# Mutational analysis of a nanobody designed against an Afifella DUF6894 family protein

Target, a DUF6894 family protein from Afifella (possibly a single domain): MPRYFFNVYPDSAELDREGTEIADSYEAQAEAVRMAGEIMRDLGRRFWTGEEWRLDVIDAEGNRIFVVRFSAREVADGEL

Starting nanobody, numbered sequentially along the chain: QVQLVESGGGLVQAGDSLRLSCAASGRLSLLRAMGWFRQAPGKERERVASIIILTGSIDYADSVKGRFTISRDNAKRTLYLQMNTLKPEDTAVYYCAAVYYNGGEYWGQGTQVTVSS

The predicted pose of the binder on its target:
């Protein structure tokens, strides 16, 4: 099976050097979306401070093939 | 992936304290949670305490609340379990475990804790 690597920013841990065997790139992309959802759930209140999180999917040749960017913030009084 | 090595087990008397350590090495990226589990002879493995890495959110089994404290030293990559007011029923092999966001689940070899009355 192809191997894919998942890197989360801003994460304090190291890059994903071991990777995961996944059948194809569509399944790797779906896994990235699922992981982003779990991260948002775990973060709770920390997540809506406006900081953007990024999850990169890297293939075995080192190419970044998919990116999930996610963020949330409170809307200011009067903001449209 | 992550390698986990427990230490700090031993034989103690009821009412004593022990501190378990779990040294984590290898990959820490995408680590979701770490925790302590225990298994007494003839019983199923049970969760003792766990911590969500990103938030520090902690959960304890009811049987250890108020007596045990889980903590983590990020700089030393070490998970701790402080066990106070130990009872004979706390006798078990204690395991360190880690779970990743991408589904991996990893275990140490365990450390024996024996509490005599």
């Amino acid at each position: 099976m192809p191997r894919y690597f998942f890197n989360v920013y801003p994460d304090s841990a190291e890059l994903d050097r071991e990777g995961t065997e996944i059948a194809d790139s569509y399944e790797a992309q779906a896994e990235a979306v699922r992981m982003a959802g779990e991260i948002m759930r775990d973060l709770g209140r920390r997540f809506w401070t406006g900081e953007e999180w990024r999850l990169d999917v890297i293939d075995a040749e080192g190419n970044r093939i998919f990116v999930v960017r996610f963020s949330a913030r409170e809307v200011a009084d009067g903001e449209l | 992936q992550v390698q986990l090595v427990e230490s700090g087990g031993g034989l103690v008397q009821a009412g004593d304290s022990l501190r378990l350590s779990c040294a984590a090495s290898g990959r820490l990226s995408l680590l979701r949670a770490m925790g302590w589990f225990r298994q007494a002879p003839g019983k199923e493995r049970e969760r003792v305490a766990s911590i969500i890495i990103l938030t520090g959110s902690i959960d304890y089994a009811d049987s250890v609340k108020g007596r045990f404290t889980i903590s983590r030293d990020n700089a030393k990559r070490t998970l701790y379990l402080q066990m106070n007011t130990l009872k004979p029923e706390d006798t078990a092999v204690y395991y360190c475990a880690a779970v990743y966001y991408n589904g991996g689940e990893y275990w140490g070899q365990g450390t024996q804790v024996t509490v005599s009355s």

All structures and binding outcomes described here were computed, and none was measured experimentally.

## 1. Arg27Glu and Arg32Trp

Both mutations lay in the nanobody's CDR1, where Arg27 rested against target Glu18 and Arg32 formed a salt bridge with target Asp42, close to Arg41. The variant showed greatly reduced predicted binding and was not retained. No reliable complex was obtained. Removing positive charge and adding an acid beside acidic target residues was probably unfavorable, although the mutations were not separated.

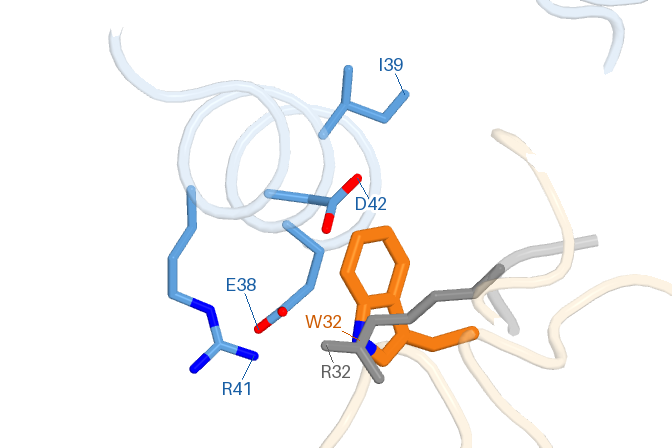
Arg32Trp near target Glu38, Arg41 and Asp42, with the old side chain in gray, the new one in orange and target residues in blue. Each close-up shows one of several predicted models, with close polar atoms joined by dashes; the text follows the consensus of the predictions, so the two can differ.

## 2. Gly103Lys

Gly103, in CDR3, only grazed target Arg34. Gly103Lys strengthened predicted binding, and the variant became the current lead. The lysine lay against Arg34, and the backbone of nanobody Leu28 gained a hydrogen bond to target Glu14. These additions may have outweighed the repulsion between the neighboring positive charges.

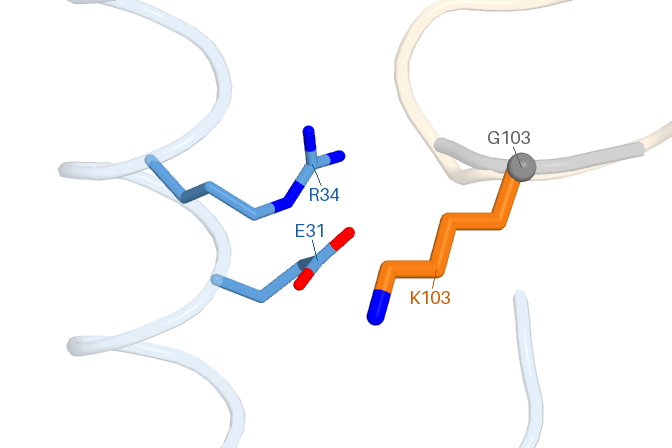
Gly103Lys with target Glu31 and Arg34.

## 3. Leu28Tyr and Tyr101Phe

Leu28 supplied the backbone bond to target Glu14. Tyr101, in CDR3, lay against target helix residues Glu38, Ile39 and Asp42, hydrogen bonding to Asp42 and, through its backbone, to Arg34. The prediction for this pair was weaker binding, so the current lead was kept.

Phe101 preserved much of the packing and reached target Met35 but, lacking a hydroxyl, lost Asp42. Tyr28 scarcely met Glu14, and nanobody Arg27 switched its salt bridge from target Glu18 to Asp16. Either lost hydrogen bond could have contributed.

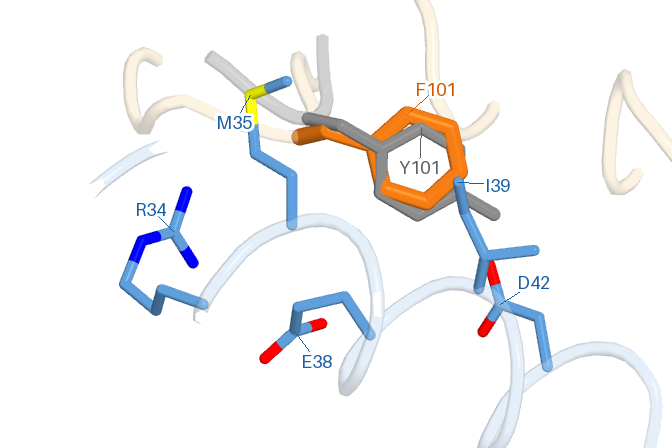
Tyr101Phe with target Arg34, Met35, Glu38, Ile39 and Asp42.

## 4. Arg27Gln and Ala33Thr

In the current lead, Arg27 formed a salt bridge with target Glu18, while Ala33, also in CDR1, made no persistent contact. This variant showed greatly improved predicted binding and became the current lead.

Gln27 lay along target Asp16 and Glu18, hydrogen bonding to Asp16 and to the backbone of Arg17 and Glu18. Nanobody Ser29 gained a hydrogen bond to the target Leu15 backbone, Leu30 reached target Asp16, and Leu54 reached target Ile39. An amide, which both donates and accepts hydrogen bonds, plausibly fitted this loop better than the longer arginine. Thr33 still made no contact, but an indirect contribution could not be excluded.

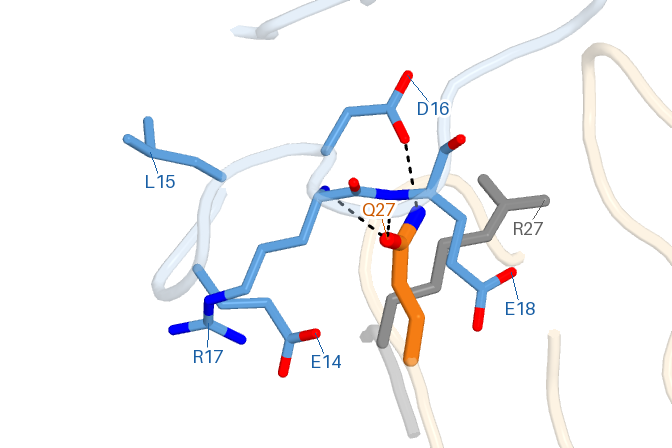
Arg27Gln beside the target loop from Glu14 to Glu18.

## 5. Thr55Val and Val99Gly

Thr55, in CDR2, rested on target Leu43, and Val99, in CDR3, had no lasting target contact. The mutations left predicted binding essentially unchanged and were not adopted. Val55 kept the Leu43 contact, as expected of a side chain similar in shape to threonine, and Gly99 remained out of contact.

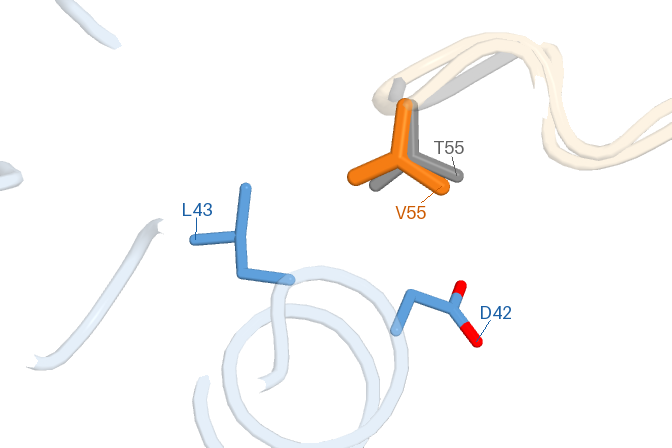
Thr55Val with target Asp42 and Leu43.

## 6. Leu28Val and Leu30Met

In CDR1, the Leu28 backbone bonded to target Glu14, and Leu30 lay against target Phe6, Asp16 and Met35. The calculation indicated reduced binding, and the current lead stood.

Val28 made only marginal contact with Glu14. Met30 kept Met35 but exchanged Phe6 and Asp16 for target Val8, and nanobody Ser29 lost its bond to target Leu15. Either mutation may have disturbed the seating of CDR1.

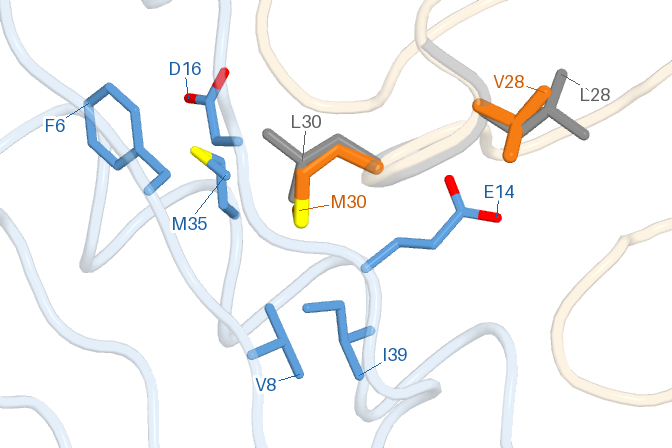
Leu30Met and Leu28Val with target Phe6, Val8, Glu14, Asp16 and Met35.

## 7. Val99Gly

Val99, which made no sustained target contact, was next mutated alone. The Val99Gly variant showed about the same predicted binding and was not carried forward. Glycine made no contact either, suggesting that this side chain mattered little to the interface.

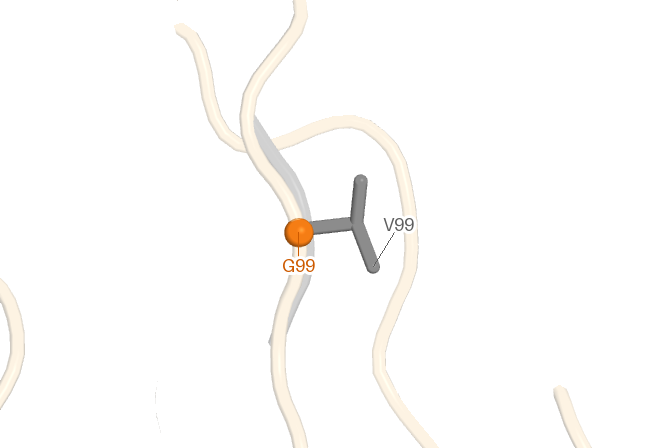
Val99Gly, with no target residue near enough to be drawn.

## 8. Gln27Arg, Leu30Gly, Arg32Lys and Lys103Gly

Gln27 bonded to the target loop at Asp16 to Glu18, and Leu30 contacted target Phe6, Asp16 and Met35. Arg32 formed a salt bridge with target Asp42, and Lys103 by now formed one with target Glu18. Together the mutations sharply weakened predicted binding and were discarded. The binder could not be placed with confidence. Losing hydrophobic and polar anchors at once was a likely cause, though no single mutation could be blamed.

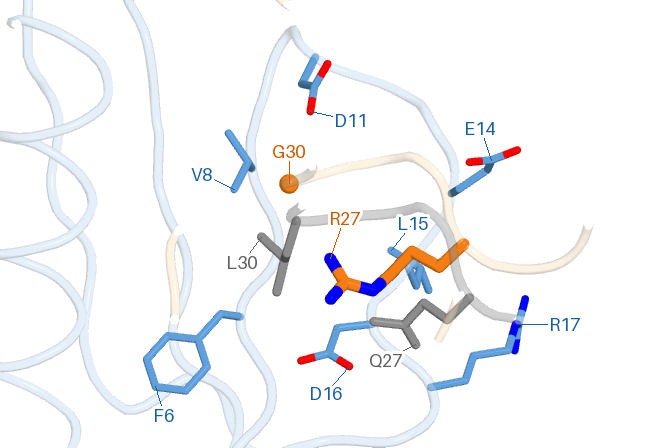
Gln27Arg and Leu30Gly with target Phe6, Val8 and Glu14 to Arg17.

## 9. Ile52Arg

Ile52, in CDR2, rested against target Asp42. The predicted effect of Ile52Arg was weaker binding, and the current lead was retained.

Arg52 formed a salt bridge with Asp42, nanobody Arg32 gained one with target Glu38, and the Gln27 backbone bonded to target Glu18. However, nanobody Ser29, Leu30 and Thr55 lost their contacts with target Leu15, Asp16 and Leu43, respectively. Accommodating the long side chain may have shifted the binder at a cost that the new ion pairs did not repay.

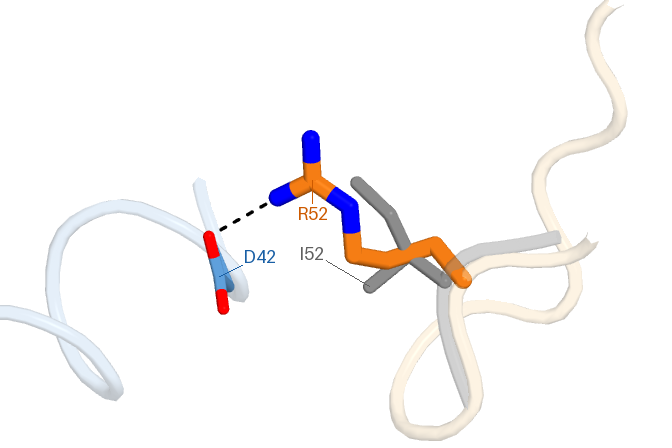
Ile52Arg with target Asp42.

## 10. Gln27Arg, Leu30Gly, Ile52Arg and Lys103Gly

Gln27 and Lys103 engaged the target loop around Glu18, Leu30 lay on target Phe6, Asp16 and Met35, and Ile52 touched target Asp42. The variant showed much lower predicted binding and was set aside. Again no dependable binding mode emerged. Nanobody Arg32 was intact this time, so it was evidently insufficient to hold the modelled complex against these combined changes.

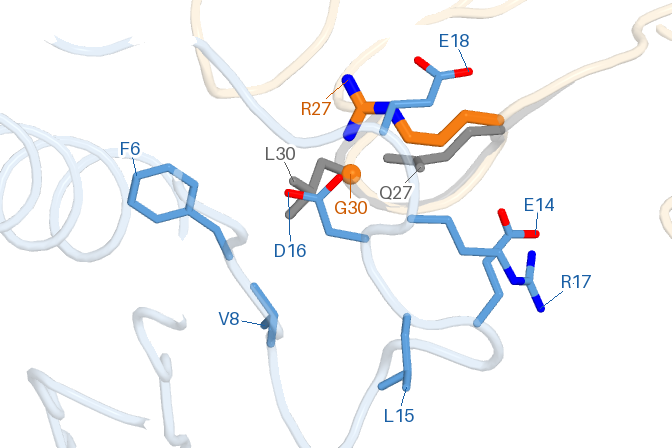
Gln27Arg and Leu30Gly, superimposed on the earlier design's pose, with target Phe6, Val8 and Glu14 to Glu18.

## 11. Gln27Arg, Leu28Gln, Arg32Lys and Lys103Gly

Gln27 and the Leu28 backbone hydrogen bonded to the target's acidic loop, while Arg32 and Lys103 paired with target Asp42 and Glu18, respectively. These mutations weakened predicted binding, leaving the current lead in place.

Arg27 formed a salt bridge with Glu18 in place of the glutamine's hydrogen bonds, and Gln28 kept the backbone bond to target Glu14. Lys32 moved to target Glu38, near the like-charged Arg41, and Gly103 only brushed target Arg34. The contacts that nanobody Ser29, Leu30 and Leu54 had gained in variant 4 disappeared. A defined complex survived, possibly because Leu30 was present, unlike in variants 8 and 10.

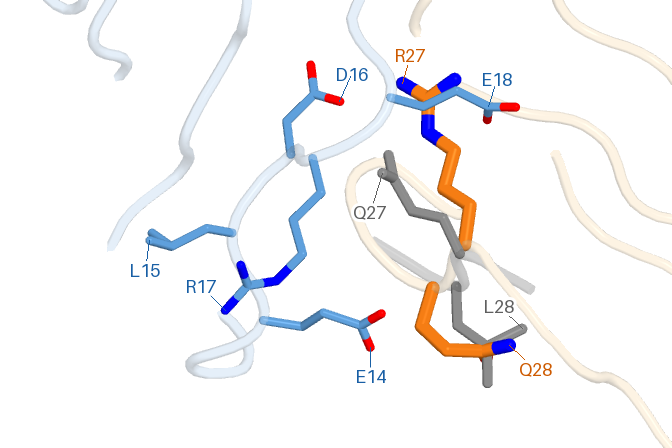
Gln27Arg and Leu28Gln beside target Glu14 to Glu18.

## 12. Tyr101Asn

Tyr101 lay across target Met35, Glu38, Ile39 and Asp42, with hydrogen bonds to Arg34 and Asp42. Tyr101Asn was predicted to reduce binding severely and was not kept. No credible complex was found. A short, polar side chain probably could neither cover the nonpolar face of the helix nor reach Asp42.

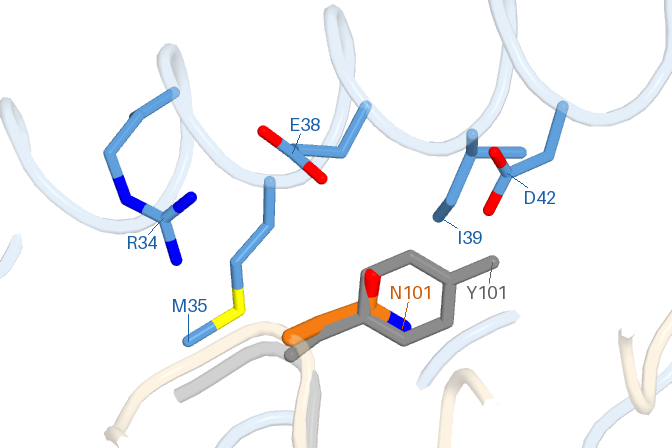
Tyr101Asn with target Arg34, Met35, Glu38, Ile39 and Asp42.

## 13. Tyr101Ile

The same tyrosine, spanning the target helix from Arg34 to Asp42, was replaced with isoleucine. The Tyr101Ile variant showed reduced predicted binding, and the current lead stood.

Ile101 retained target Met35 and Ile39 but lost the Glu38 contact and both hydrogen bonds, while nanobody Arg32 gained a salt bridge with Glu38. The milder loss than with asparagine suggested that nonpolar bulk supplied part of the tyrosine's contribution, with its reach and hydrogen bonding supplying more.

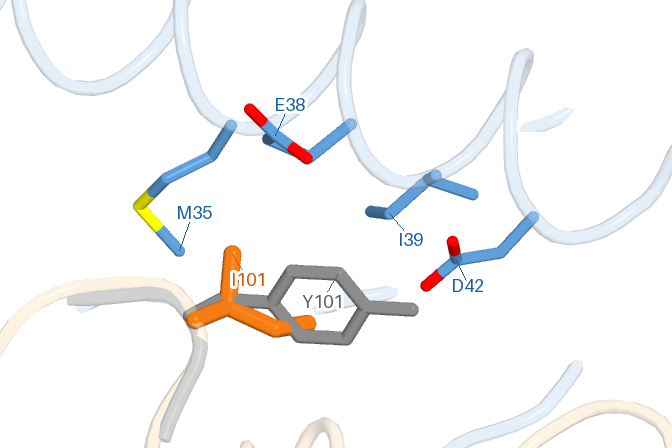
Tyr101Ile with target Met35, Glu38, Ile39 and Asp42.

## 14. Ser29Ala, Thr55Val, Gly56Asp and Val99Gly

Ser29 touched target Glu14 and bonded to the Leu15 backbone, and Thr55 rested on target Leu43. Neither Gly56, in CDR2, nor Val99 made a stable contact. The combination strengthened predicted binding and became the current lead.

Ala29 kept Glu14 but lost the hydrogen bond, Val55 stayed on Leu43, and Asp56 and Gly99 remained out of contact. Nanobody Arg32 gained a salt bridge with target Glu38, while Leu54 lost target Ile39. These contacts did not explain the gain, since the same bridge had appeared in variants 9 and 13. Thr55Val with Val99Gly had been neutral, which pointed to Ser29Ala, Gly56Asp or a joint effect.

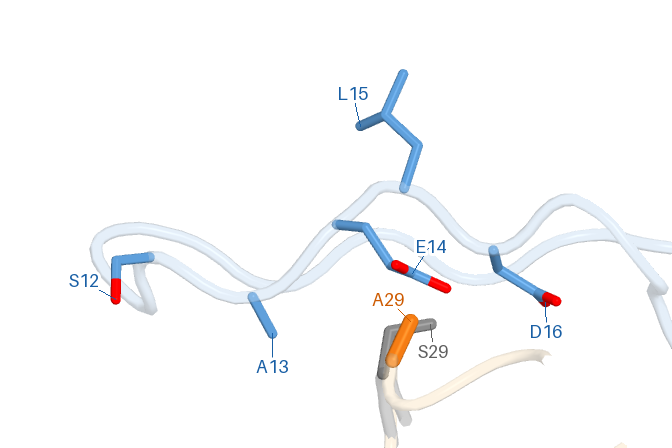
Ser29Ala beside target Ser12 to Asp16.

## 15. Leu30Val

Leu30 lay against target Phe6, Asp16 and Met35. For Leu30Val, the prediction was weaker binding, and the mutation was not adopted. Valine kept Phe6 and Met35 but no longer reached Asp16, while nanobody Asn102 gained contact with target Glu31. The shorter side chain probably filled this site less completely.

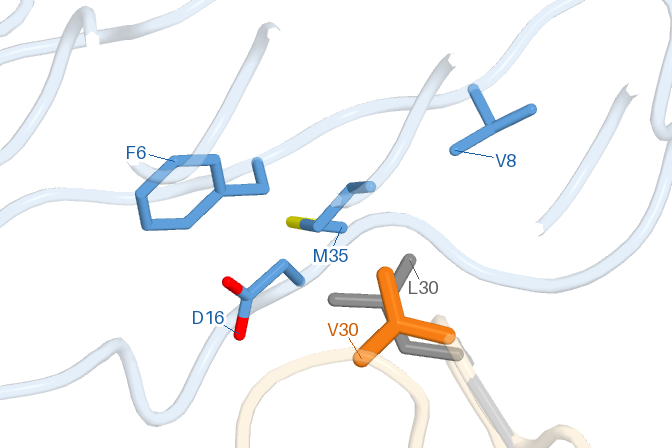
Leu30Val with target Phe6, Val8, Asp16 and Met35.

## 16. Gln27His and Tyr101Lys

Gln27 hydrogen bonded to target Asp16, Arg17 and Glu18, and Tyr101 lay along the target helix, bonded to Arg34 and Asp42. The variant showed lower predicted binding, so the current lead was unchanged.

His27 touched Asp16 and Glu18 without hydrogen bonding, and nanobody Leu28 lost its bond to target Glu14. Lys101 kept the backbone bond to Arg34 and lay on target Met35 and Ile39, but formed no salt bridge with Glu38 or Asp42. Both positions thus lost hydrogen bonds, and either could have accounted for the decline.

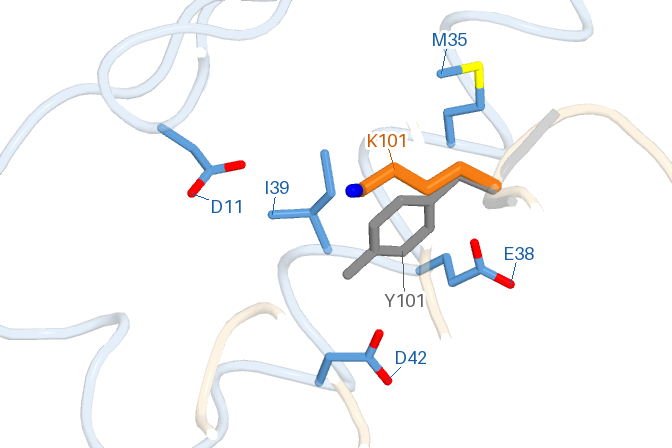
Tyr101Lys with target Met35, Glu38, Ile39 and Asp42.

## 17. Gln27Arg and Lys103Gly

Gln27 bonded along target Asp16 to Glu18, and Lys103 formed a salt bridge with Glu18. Restoring both starting residues greatly weakened predicted binding, and the current lead was kept.

Arg27 paired with Asp16, touched Glu18 and hydrogen bonded to target Thr20, but lacked the glutamine's bonds to the backbone of Arg17 and Glu18. Gly103 lost the salt bridge, and nanobody Ala29 replaced Leu30 against Asp16. The result supported the joint importance of Gln27 and Lys103, although the contacts did not show why the same reversions cost less in variant 11.

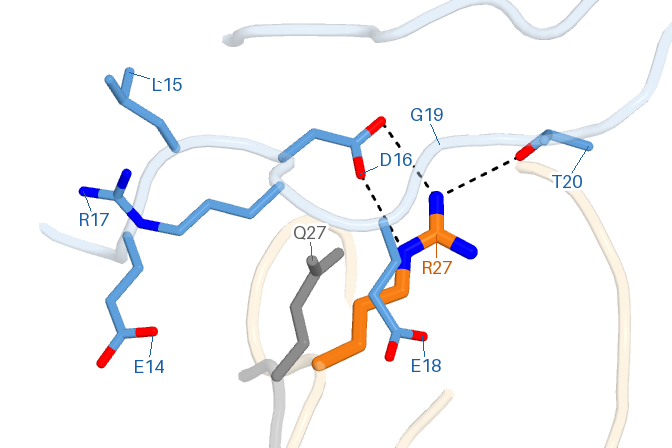
Gln27Arg beside target Glu14 to Thr20.

## Best design and preferences of the target

The best design was variant 14, carrying Arg27Gln, Ser29Ala, Ala33Thr, Thr55Val, Gly56Asp, Val99Gly and Gly103Lys. It was predicted to bind far better than the starting nanobody, with a confidently modelled interface.

Final sequence: QVQLVESGGGLVQAGDSLRLSCAASGQLALLRTMGWFRQAPGKERERVASIIILVDSIDYADSVKGRFTISRDNAKRTLYLQMNTLKPEDTAVYYCAAGYYNKGEYWGQGTQVTVSS

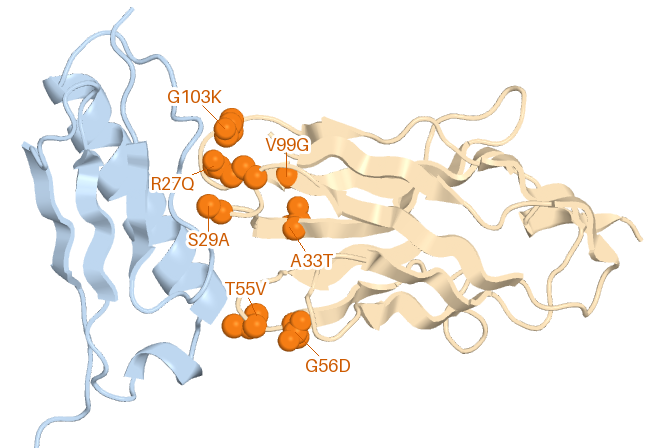
The whole final complex, with the target in pale blue, the binder in pale orange and side chains differing from the start as orange spheres.

At the target's acidic loop, the predictions favored glutamine at nanobody position 27 to bond with Asp16 and the loop backbone, lysine at 103 to pair with Glu18, and a backbone at 28 positioned to reach Glu14. Target Phe6 and Met35 were best served by leucine at nanobody position 30. Along the target helix, the predictions favored tyrosine at 101, which combined packing with a hydrogen bond to Asp42. Arginine at 32 paired with target Glu38 and Asp42, although it was never mutated alone. In CDR2, Ile52 lay on target Asp42, Leu54 on target Leu43 and Trp53, and either threonine or valine at 55 on Leu43. Nanobody position 99 tolerated loss of its side chain.

The predictions argued against shortening nanobody Leu30, replacing Tyr101 (especially with a small polar residue), and giving up Gln27 and Lys103 together. They also disfavored adding positive charge simply because an acidic residue was near, since arginine at 27 or 52 formed salt bridges in designs predicted to bind less well than those with glutamine and isoleucine.